Target, an EVE domain-containing protein from bacteria: MSAYWAFLADPASYGWDDLVRETRAVWDGVRNAAAQRNMQRCEKGDEVLIYHTAPDKAAIGIARVVRTAYPDPNNDKLVVVDIEPVRPLERPIPLAEMKADDVLKDMSFVRMPRVAVQPITAQQWKRILKLGG
Starting binder, an antibody Fv with heavy chain H and light chain L: VH: EVQLQESGPSLVKPSQTLSLTCSVTGDSVTKRILSWIRKFPGNKLEYMGYITRTGITNYHPSLKSRISITRDTSKNQYYLQLNSVTTEDTATYYCASNGLDVWGAGTTVTVSS VL: DIVLTQSPATLSVTPGDSVSLSCRASQSIGRYLHWYQQKSHESPRLLIKYASISLSGIPSRFSGSGSGTDFTLSINSVETEDFGMYFCQQAADIILTFGGGTKLEIK

Here is the predicted structure of the unmutated complex.
């Protein structure tokens, strides 16, 4: 049974277009302790929503975990995971739409935008796919 | 916040190599995909190519025989080299990061005798 | 190469007018289309991403629409600061391409 995650990306730093161009990314630079614990919980095959922070403020695409947590080669006190892009959403989902949706408004990343790796429930994931395709 | 600034000569003679530098502040070159773009007289933009975080490059096919994009992690800089220039290479050259969210100010290069 | 054709090449308007700028792709690019503004002596500025995402920090009079091959940038009630060049750019291919641009100028 796959888990579902939101990875929050600053598009000026590294975003969906970059992930597509590299075809596989080491997802690094995550320092928040709760986000680090979440990364350690990621398993191969887990599905990932790529969400772009400001100025975009929208969910853009779907990726998949392809390597579980391992030490960051540039900071051995942190872990990283590897992800690959799966597909863009057919329609980006703006943050404002998620905040207005009865199911999605309660997503942890909508409530806590400072935590860059956060879980999505199966019910929330199903709703994301219904809105974004 | 990341900032990009191009630098290099404003005048290059035909058949020489054009060499430009993109200096980065606010982040490491090892954490960014960097593209070079140029704007010709007449306002046409051409995407020249990019270098990934691991140093892999991809170039526009029309330029691949003459272009090189490199970086120096110790200086936190990217470089563009364009060999065997002609007057048709006269343009304003920009470096831009990632999905072209952040651009440098641009540097104008004239290729003339 | 994916060719992007922008029209019109030049659009002369009076401040307060509402305008639409067209970008057409030679093959379907889904929603992988971004819009840029470039004023004289400035670098390009990103306005709209993924055809229709309104970016924070960009005036709300700018909006984008379309998917597949036909895309539109709309400016409701043009202001004097809006005059300049507008480019579309596709991000569907690993080698990006730009449209030829539309010059928005004062009538």
């Amino acid at each position: 049974m796959s888990a579902y995650w939101a990875f929050l990306a600053d598009p000026a730093s590294y975003g969906w277009d970059d992930l597509v161009r590299e075809t596989r990314a080491v997802w690094d630079g995550v320092r928040n302790a709760a986000a680090q614990r979440n990364m350690q919980r990621c398993e191969k095959g887990d599905e990932v929503l790529i969400y772009h922070t400001a100025p975009d403020k929208a969910a853009i695409g779907i990726a998949r975990v392809v390597r579980t947590a391992y030490p960051d080669p540039n900071n051995d006190k942190l872990v990283v995971v590897d992800i690959e892009p799966v597909r863009p959403l057919e329609r980006p989902i703006p943050l404002a739409e998620m905040k207005a949706d009865d199911v999605l408004k309660d997503m942890s990343f909508v409530r806590m935008p400072r935590v860059a790796v956060q879980p999505i429930t199966a019910q929330q994931w199903k709703r994301i796919l219904k809105l974004g395709g | 916040e990341v900032q990009l600034q191009e630098s290099g000569p404003s005048l290059v003679k035909p058949s020489q190599t054009l060499s430009l530098t993109c200096s980065v502040t606010g982040d490491s070159v090892t954490k960014r995909i960097l593209s070079w773009i140029r704007k010709f007289p007449g306002n046409k933009l051409e995407y020249m190519g990019y270098i990934t975080r691991t140093g892999i490059t991809n170039y526009h096919p029309s330029l691949k025989s003459r272009i090189s994009i490199t970086r120096d992690t110790s200086k936190n800089q990217y470089y563009l080299q364009l060999n065997s220039v002609t007057t048709e290479d006269t343009a304003t050259y920009y470096c831009a990061s990632n999905g072209l969210d952040v651009w440098g100010a641009g540097t104008t290069v004239t290729v003339s005798s | 190469d994916i060719v992007l054709t922008q029209s019109p090449a030049t659009l002369s308007v009076t401040p307060g007018d509402s305008v639409s700028l067209s970008c057409r792709a030679s093959q379907s690019i889904g929603r992988y289309l971004h819009w840029y503004q470039q004023k004289s002596h400035e670098s390009p500025r990103l306005l709209i991403k993924y055809a229709s995402i309104s970016l924070s920090g960009i005036p709300s009079r700018f909006s984008g629409s379309g998917s597949g091959t036909d895309f539109t940038l709309s400016i409701n009630s043009v202001e004097t600061e809006d005059f300049g060049m507008y480019f579309c750019q596709q991000a569907a291919d690993i080698i990006l391409t730009f449209g030829g641009g539309t010059k928005l100028e004062i009538k």

Every structure and every binding outcome in these notes is calculated, not measured at the bench. Residues are numbered sequentially along each chain; the prefixes H: and L: mark the binder, and the target's residues are called the target's.

The site combines a helix carrying the target's Asp17, Asp18, Arg21 and Glu22 with nearby loops, including Ala12 to Tyr14, Asp28, Pro55 to Asp56 and Leu89 to Pro92. It mixes acidic, basic and greasy patches. In the starting model the heavy chain covers the helix and the Ala12 loop. H:Arg53 does much of the polar work there, with salt bridges to the target's Glu22 and Asp28. The light chain covers the target's Asp56 and the proline-rich loops. The starting design is the first baseline, and each round is compared with the baseline current at that time.

The first round tests H:Arg32Glu, in CDR-H1. It brings a large predicted loss, and the baseline stays. In the baseline, the Arg32 side chain hydrogen-bonds to the backbone of the target's Ala12. With Glu the model settles on no clear placement, so no replacement contact can be read. A likely reason is the reversal of charge on a surface with several acidic residues.

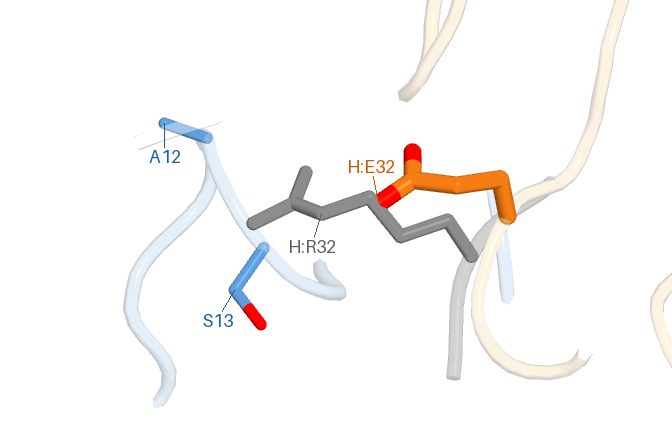
Close-up of H:Arg32Glu with the target's Ala12 and Ser13; the old side chain is gray, the new one orange and the target's residues blue. Only one of the repeated predictions is pictured each time, with dashes for its possible hydrogen bonds; a bond that most other predictions lack is treated as absent in the text.

The next round keeps the position and tries H:Arg32Phe. This too is predicted to bind far more weakly, so Arg32 remains. The same hydrogen bond to the target's Ala12 backbone is at stake, and the placement of Phe is again uncertain. Phe is bulky but has no polar group in its side chain, so it probably cannot replace that bond.

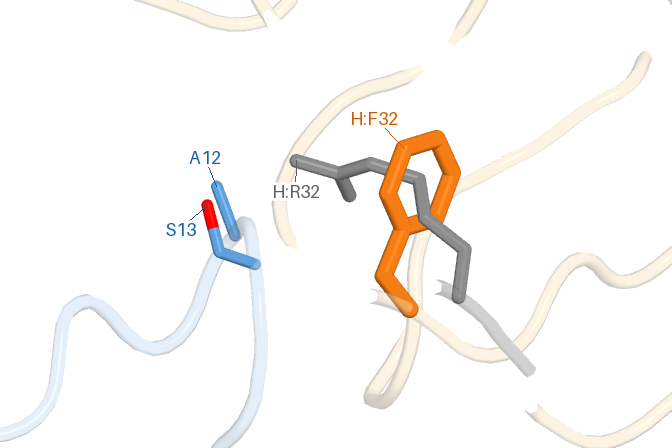
Close-up of H:Arg32Phe with the target's Ala12 and Ser13.

H:Ser35Arg, also in CDR-H1, is the next substitution. The predicted loss is large and the baseline is unchanged. Ser35 is small and only just reaches the target's Arg21. No reliable position emerges for the new Arg, but a long, positively charged side chain is probably a poor match beside a target residue that is itself positive.

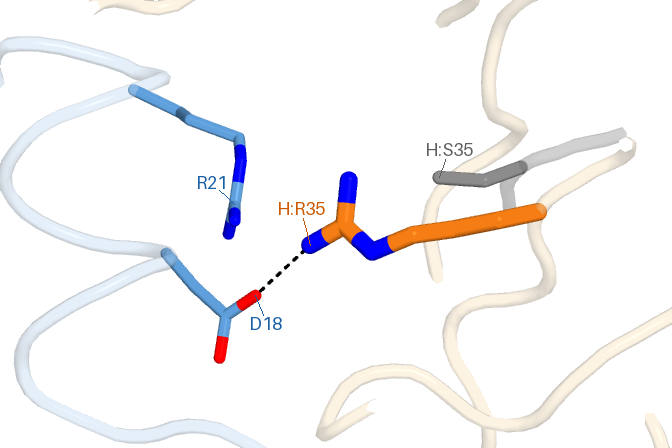
Close-up of H:Ser35Arg with the target's Asp18 and Arg21.

Attention moves to CDR-L2 with L:Tyr50Val. The variant is predicted to bind much more weakly, and Tyr50 is kept. In the baseline, Tyr50 hydrogen-bonds to the target's Asp17 and packs against the target's Asp17, His52 and Ile60. The model gives no dependable view of Val in its place. Val is smaller and lacks both the ring and the hydroxyl, so it probably gives up packing and polar contact together.

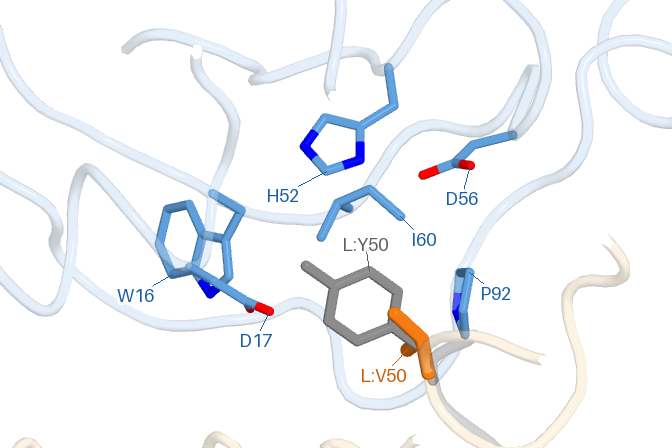
Close-up of L:Tyr50Val with the target's Trp16, Asp17, His52, Asp56, Ile60 and Pro92.

L:Tyr50Phe is the gentler version, keeping the ring and removing only the hydroxyl. It still brings a large predicted loss, and the baseline stands. Because Phe retains the aromatic bulk, the hydroxyl and its hydrogen bond to the target's Asp17 are the likeliest missing pieces. That remains an inference, as the Phe variant has no well-defined pose either.

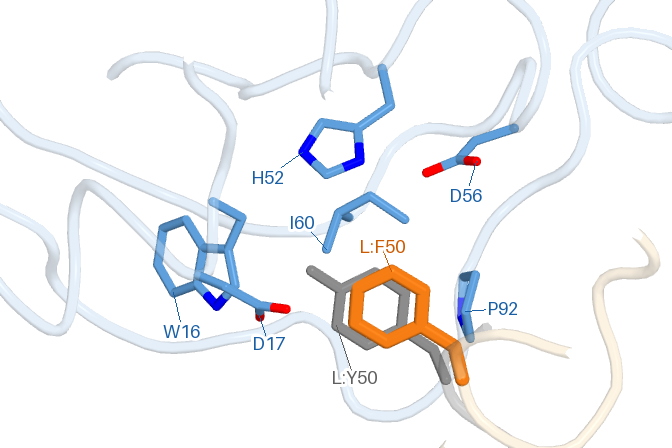
Close-up of L:Tyr50Phe with the target's Trp16, Asp17, His52, Asp56, Ile60 and Pro92.

L:Leu55Val, at another CDR-L2 position, is a plain predicted loss, smaller than those before it, and is not carried forward. Leu55 packs on the target's Pro55 and Asp56; Val55 keeps no lasting contact with the target. Its shorter side chain may simply not reach. Elsewhere the changes are mixed: H:Tyr50 and L:Tyr32 gain hydrogen bonds to the target's backbone, at Arg21 and Ile60, while H:Arg53 loses its bond to the backbone of Val26 and H:Asn98 its bond to Asp18.

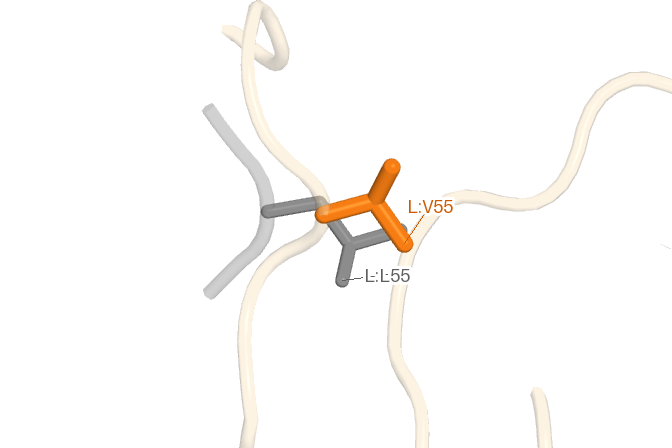
Close-up of L:Leu55Val, with the old binder laid onto the new pose and no target residue close enough to be drawn.

In CDR-H3, the round's substitution is H:Asn98Lys. It is predicted to bind far more weakly, leaving the baseline as it was. Asn98 is well connected: its side chain hydrogen-bonds to the target's Asp18 and to the backbone of Ser13, it packs on Asp18, and its own backbone bonds to Arg21. The model cannot place Lys98 with confidence. Lys is longer and positively charged, which probably suits a spot beside the target's Arg21 badly, even with Asp18 close by.

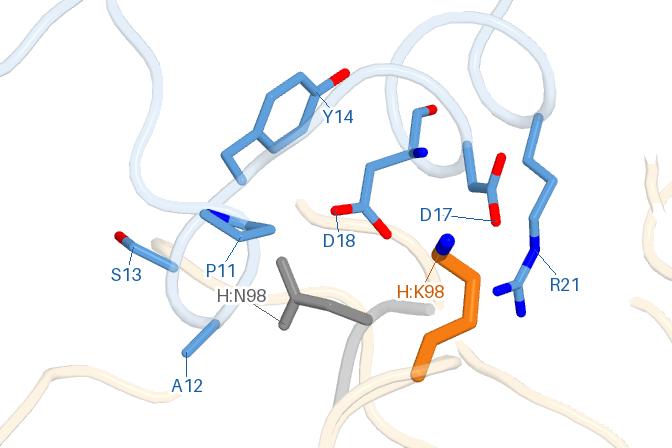
Close-up of H:Asn98Lys, with the variant laid onto the earlier design's pose, and the target's Pro11, Ala12, Ser13, Tyr14, Asp17, Asp18 and Arg21.

L:Lys49Tyr changes a framework residue that touches the target. A large predicted loss follows, and Lys49 stays. Lys49 packs on the target's Asp56 and forms a salt bridge with it. Tyr has no positive charge to keep that pairing, which is the probable cost, though its actual position is unclear.

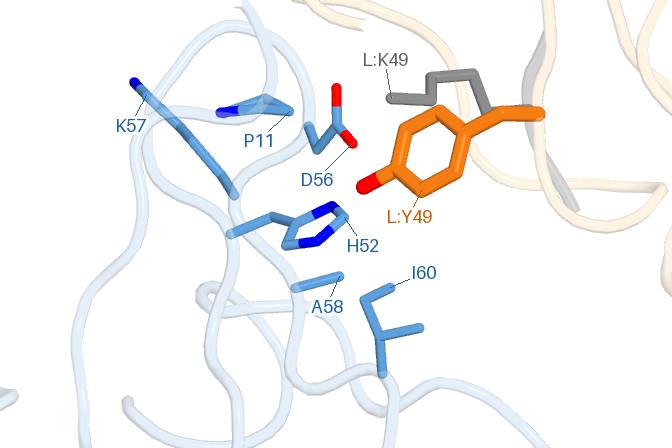
Close-up of L:Lys49Tyr, with the variant laid onto the earlier design's pose, and the target's Pro11, His52, Asp56, Lys57, Ala58 and Ile60.

H:Tyr50Thr, in CDR-H2, makes essentially no difference to predicted binding, and the baseline keeps Tyr50. Tyr50 packs on the target's Arg21; Thr50 still packs there and adds a hydrogen bond to it. Against that, H:Tyr47 loses its own hydrogen bond to Arg21, and H:Arg53 loses its bond to the backbone of Val26. These shifts may roughly cancel.

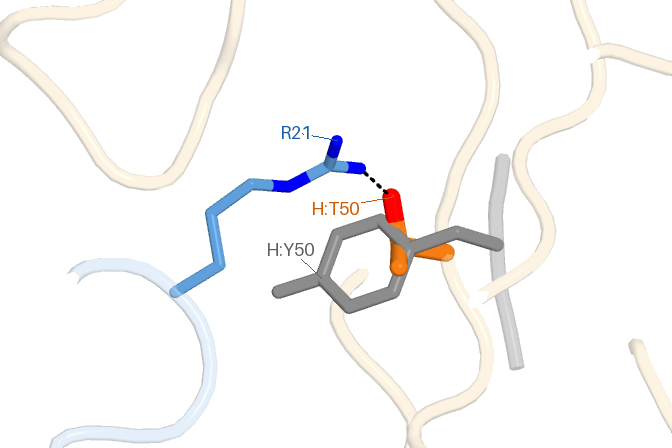
Close-up of H:Tyr50Thr with the target's Arg21.

H:Asn98Ser returns to CDR-H3. It is a predicted gain, and Ser98 enters the baseline. The smaller side chain gives up Asn's hydrogen bond to the backbone of the target's Ser13 but keeps the one to Asp18 and adds one to Arg21; the backbone bond to Arg21 also remains. A compact polar residue may fit here more easily. One contact is lost at a distance, the hydrogen bond from L:His34 to the target's Asp17.

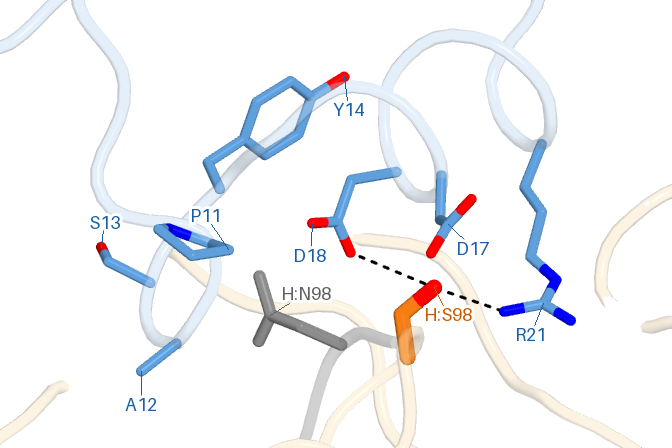
Close-up of H:Asn98Ser with the target's Pro11, Ala12, Ser13, Tyr14, Asp17, Asp18 and Arg21.

With Ser98 in place, H:Ile33Val trims a greasy side chain in CDR-H1. The variant is predicted to bind more tightly and becomes the new baseline. Both Ile33 and Val33 pack on the target's Asp18, Arg21 and Glu22, so the direct contacts do not explain the gain. Nearby, H:Ser98 now packs on Arg21, while L:Ile53 no longer packs on Asp56. Slightly less bulk may ease the fit, but the evidence is thin.

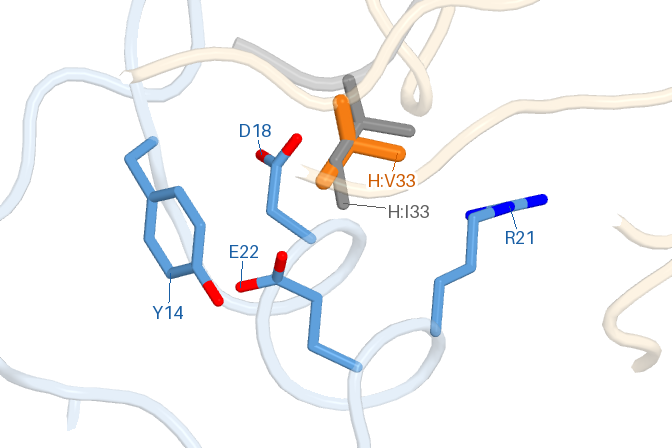
Close-up of H:Ile33Val with the target's Tyr14, Asp18, Arg21 and Glu22.

H:Lys31Leu, next door in CDR-H1, gives a large predicted loss, so Lys31 is retained. In this baseline Lys31 forms a salt bridge with the target's Asp28; Leu31 makes only marginal contact with Ala12. H:Arg32 swings over to pair with Asp28 instead, but gives up its hydrogen bond to the backbone of Ala12. H:Val33 also loses its packing on Glu22. Removing the positive charge is the likely root of the trouble.

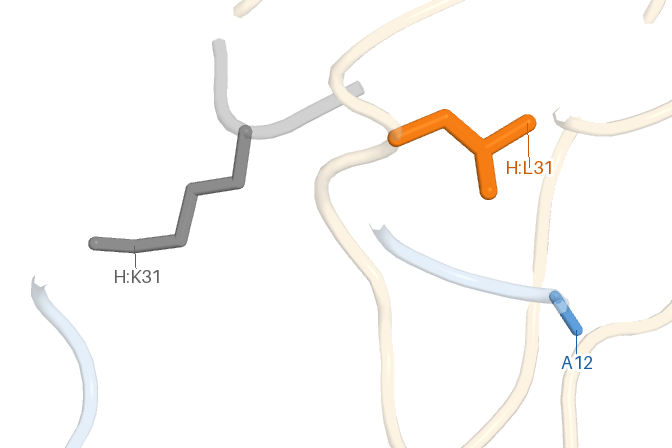
Close-up of H:Lys31Leu, with the old binder laid onto the new pose, and the target's Ala12.

In CDR-L1, L:Arg31Phe replaces a charged side chain with an aromatic one. It is a predicted gain and is carried forward. Arg31 packs on the target's Arg91 while setting two positive charges close together. Phe31 keeps the packing without the like charge, which plausibly accounts for the improvement. H:Ser98 meanwhile gains packing on Asp17 and Asp18 and loses its backbone hydrogen bond to Arg21.

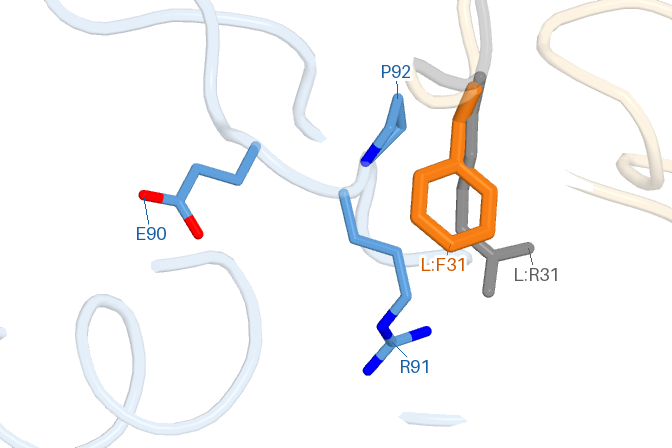
Close-up of L:Arg31Phe with the target's Glu90, Arg91 and Pro92.

H:Ser98Asn puts the original CDR-H3 residue back into the improved background. The result is a large predicted loss, and Ser98 stays. Asn98 recovers its hydrogen bond to the backbone of the target's Ser13 and keeps the one to Asp18, so a tally of its own contacts would not foretell this. Around it, H:Val33 loses packing on Arg21, H:Asp101 on Pro11 and H:Val102 on Ala12. The larger Asn may disturb its neighbors.

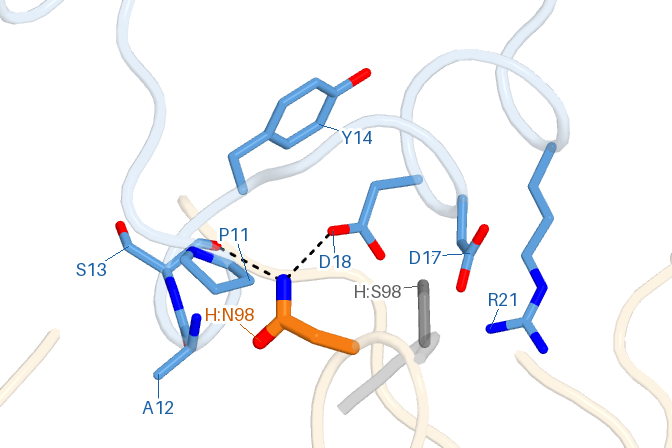
Close-up of H:Ser98Asn with the target's Pro11, Ala12, Ser13, Tyr14, Asp17, Asp18 and Arg21.

The best design overall is therefore the baseline carrying H:Asn98Ser + H:Ile33Val + L:Arg31Phe, with a large predicted gain over the start and a confidently modelled interface.

Final binder, heavy and light chains: VH: EVQLQESGPSLVKPSQTLSLTCSVTGDSVTKRVLSWIRKFPGNKLEYMGYITRTGITNYHPSLKSRISITRDTSKNQYYLQLNSVTTEDTATYYCASSGLDVWGAGTTVTVSS VL: DIVLTQSPATLSVTPGDSVSLSCRASQSIGFYLHWYQQKSHESPRLLIKYASISLSGIPSRFSGSGSGTDFTLSINSVETEDFGMYFCQQAADIILTFGGGTKLEIK

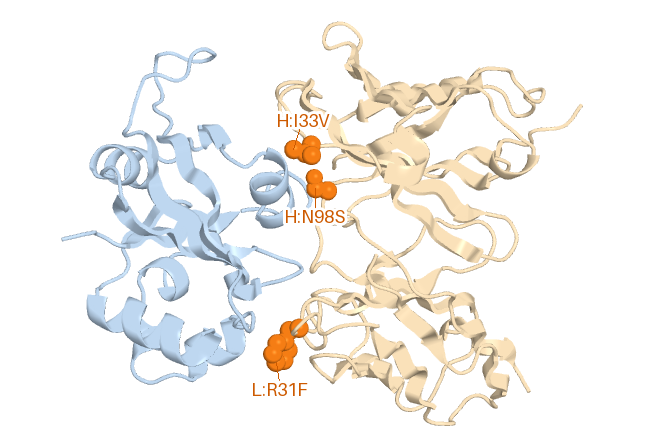
The whole final complex, with the target pale blue, the binder pale orange and the side chains that differ from the start shown as orange spheres.

Taken together, the predictions favor a binder that matches this target's charges and keeps its contacts compact. On the heavy chain, they favor Arg at 32, where neither Glu nor Phe stands in for it, and a positive residue at 31, near the target's Asp28; the final model shows Lys31 close to the target's Arg31 instead, so that salt bridge is not constant. Position 98 wants a small polar side chain: Ser does better than Asn in both backgrounds, and Lys does badly. Position 33 tolerates a modest greasy residue, with Val ahead of Ile for reasons the contacts leave open. Position 35 is best left small, and position 50 accepts Tyr or Thr alike. H:Arg53 pairs with the target's Glu22 and Asp28 in the final model and looks worth keeping, though no round tests it.

On the light chain, the predictions favor Lys at 49 to pair with the target's Asp56, Leu at 55 to reach Pro55, and an aromatic rather than a positive residue at 31 over Arg91. Tyr at 50 outranks both Phe and Val, yet in the final model it packs on the target's Ile60 and Pro92 without its earlier hydrogen bond to Asp17, so the hydroxyl's role is less settled than the ranking. What to avoid is extra positive charge near the target's Arg21 or Arg91, the loss of positive charge facing its acidic residues, and added bulk where the heavy chain meets the helix.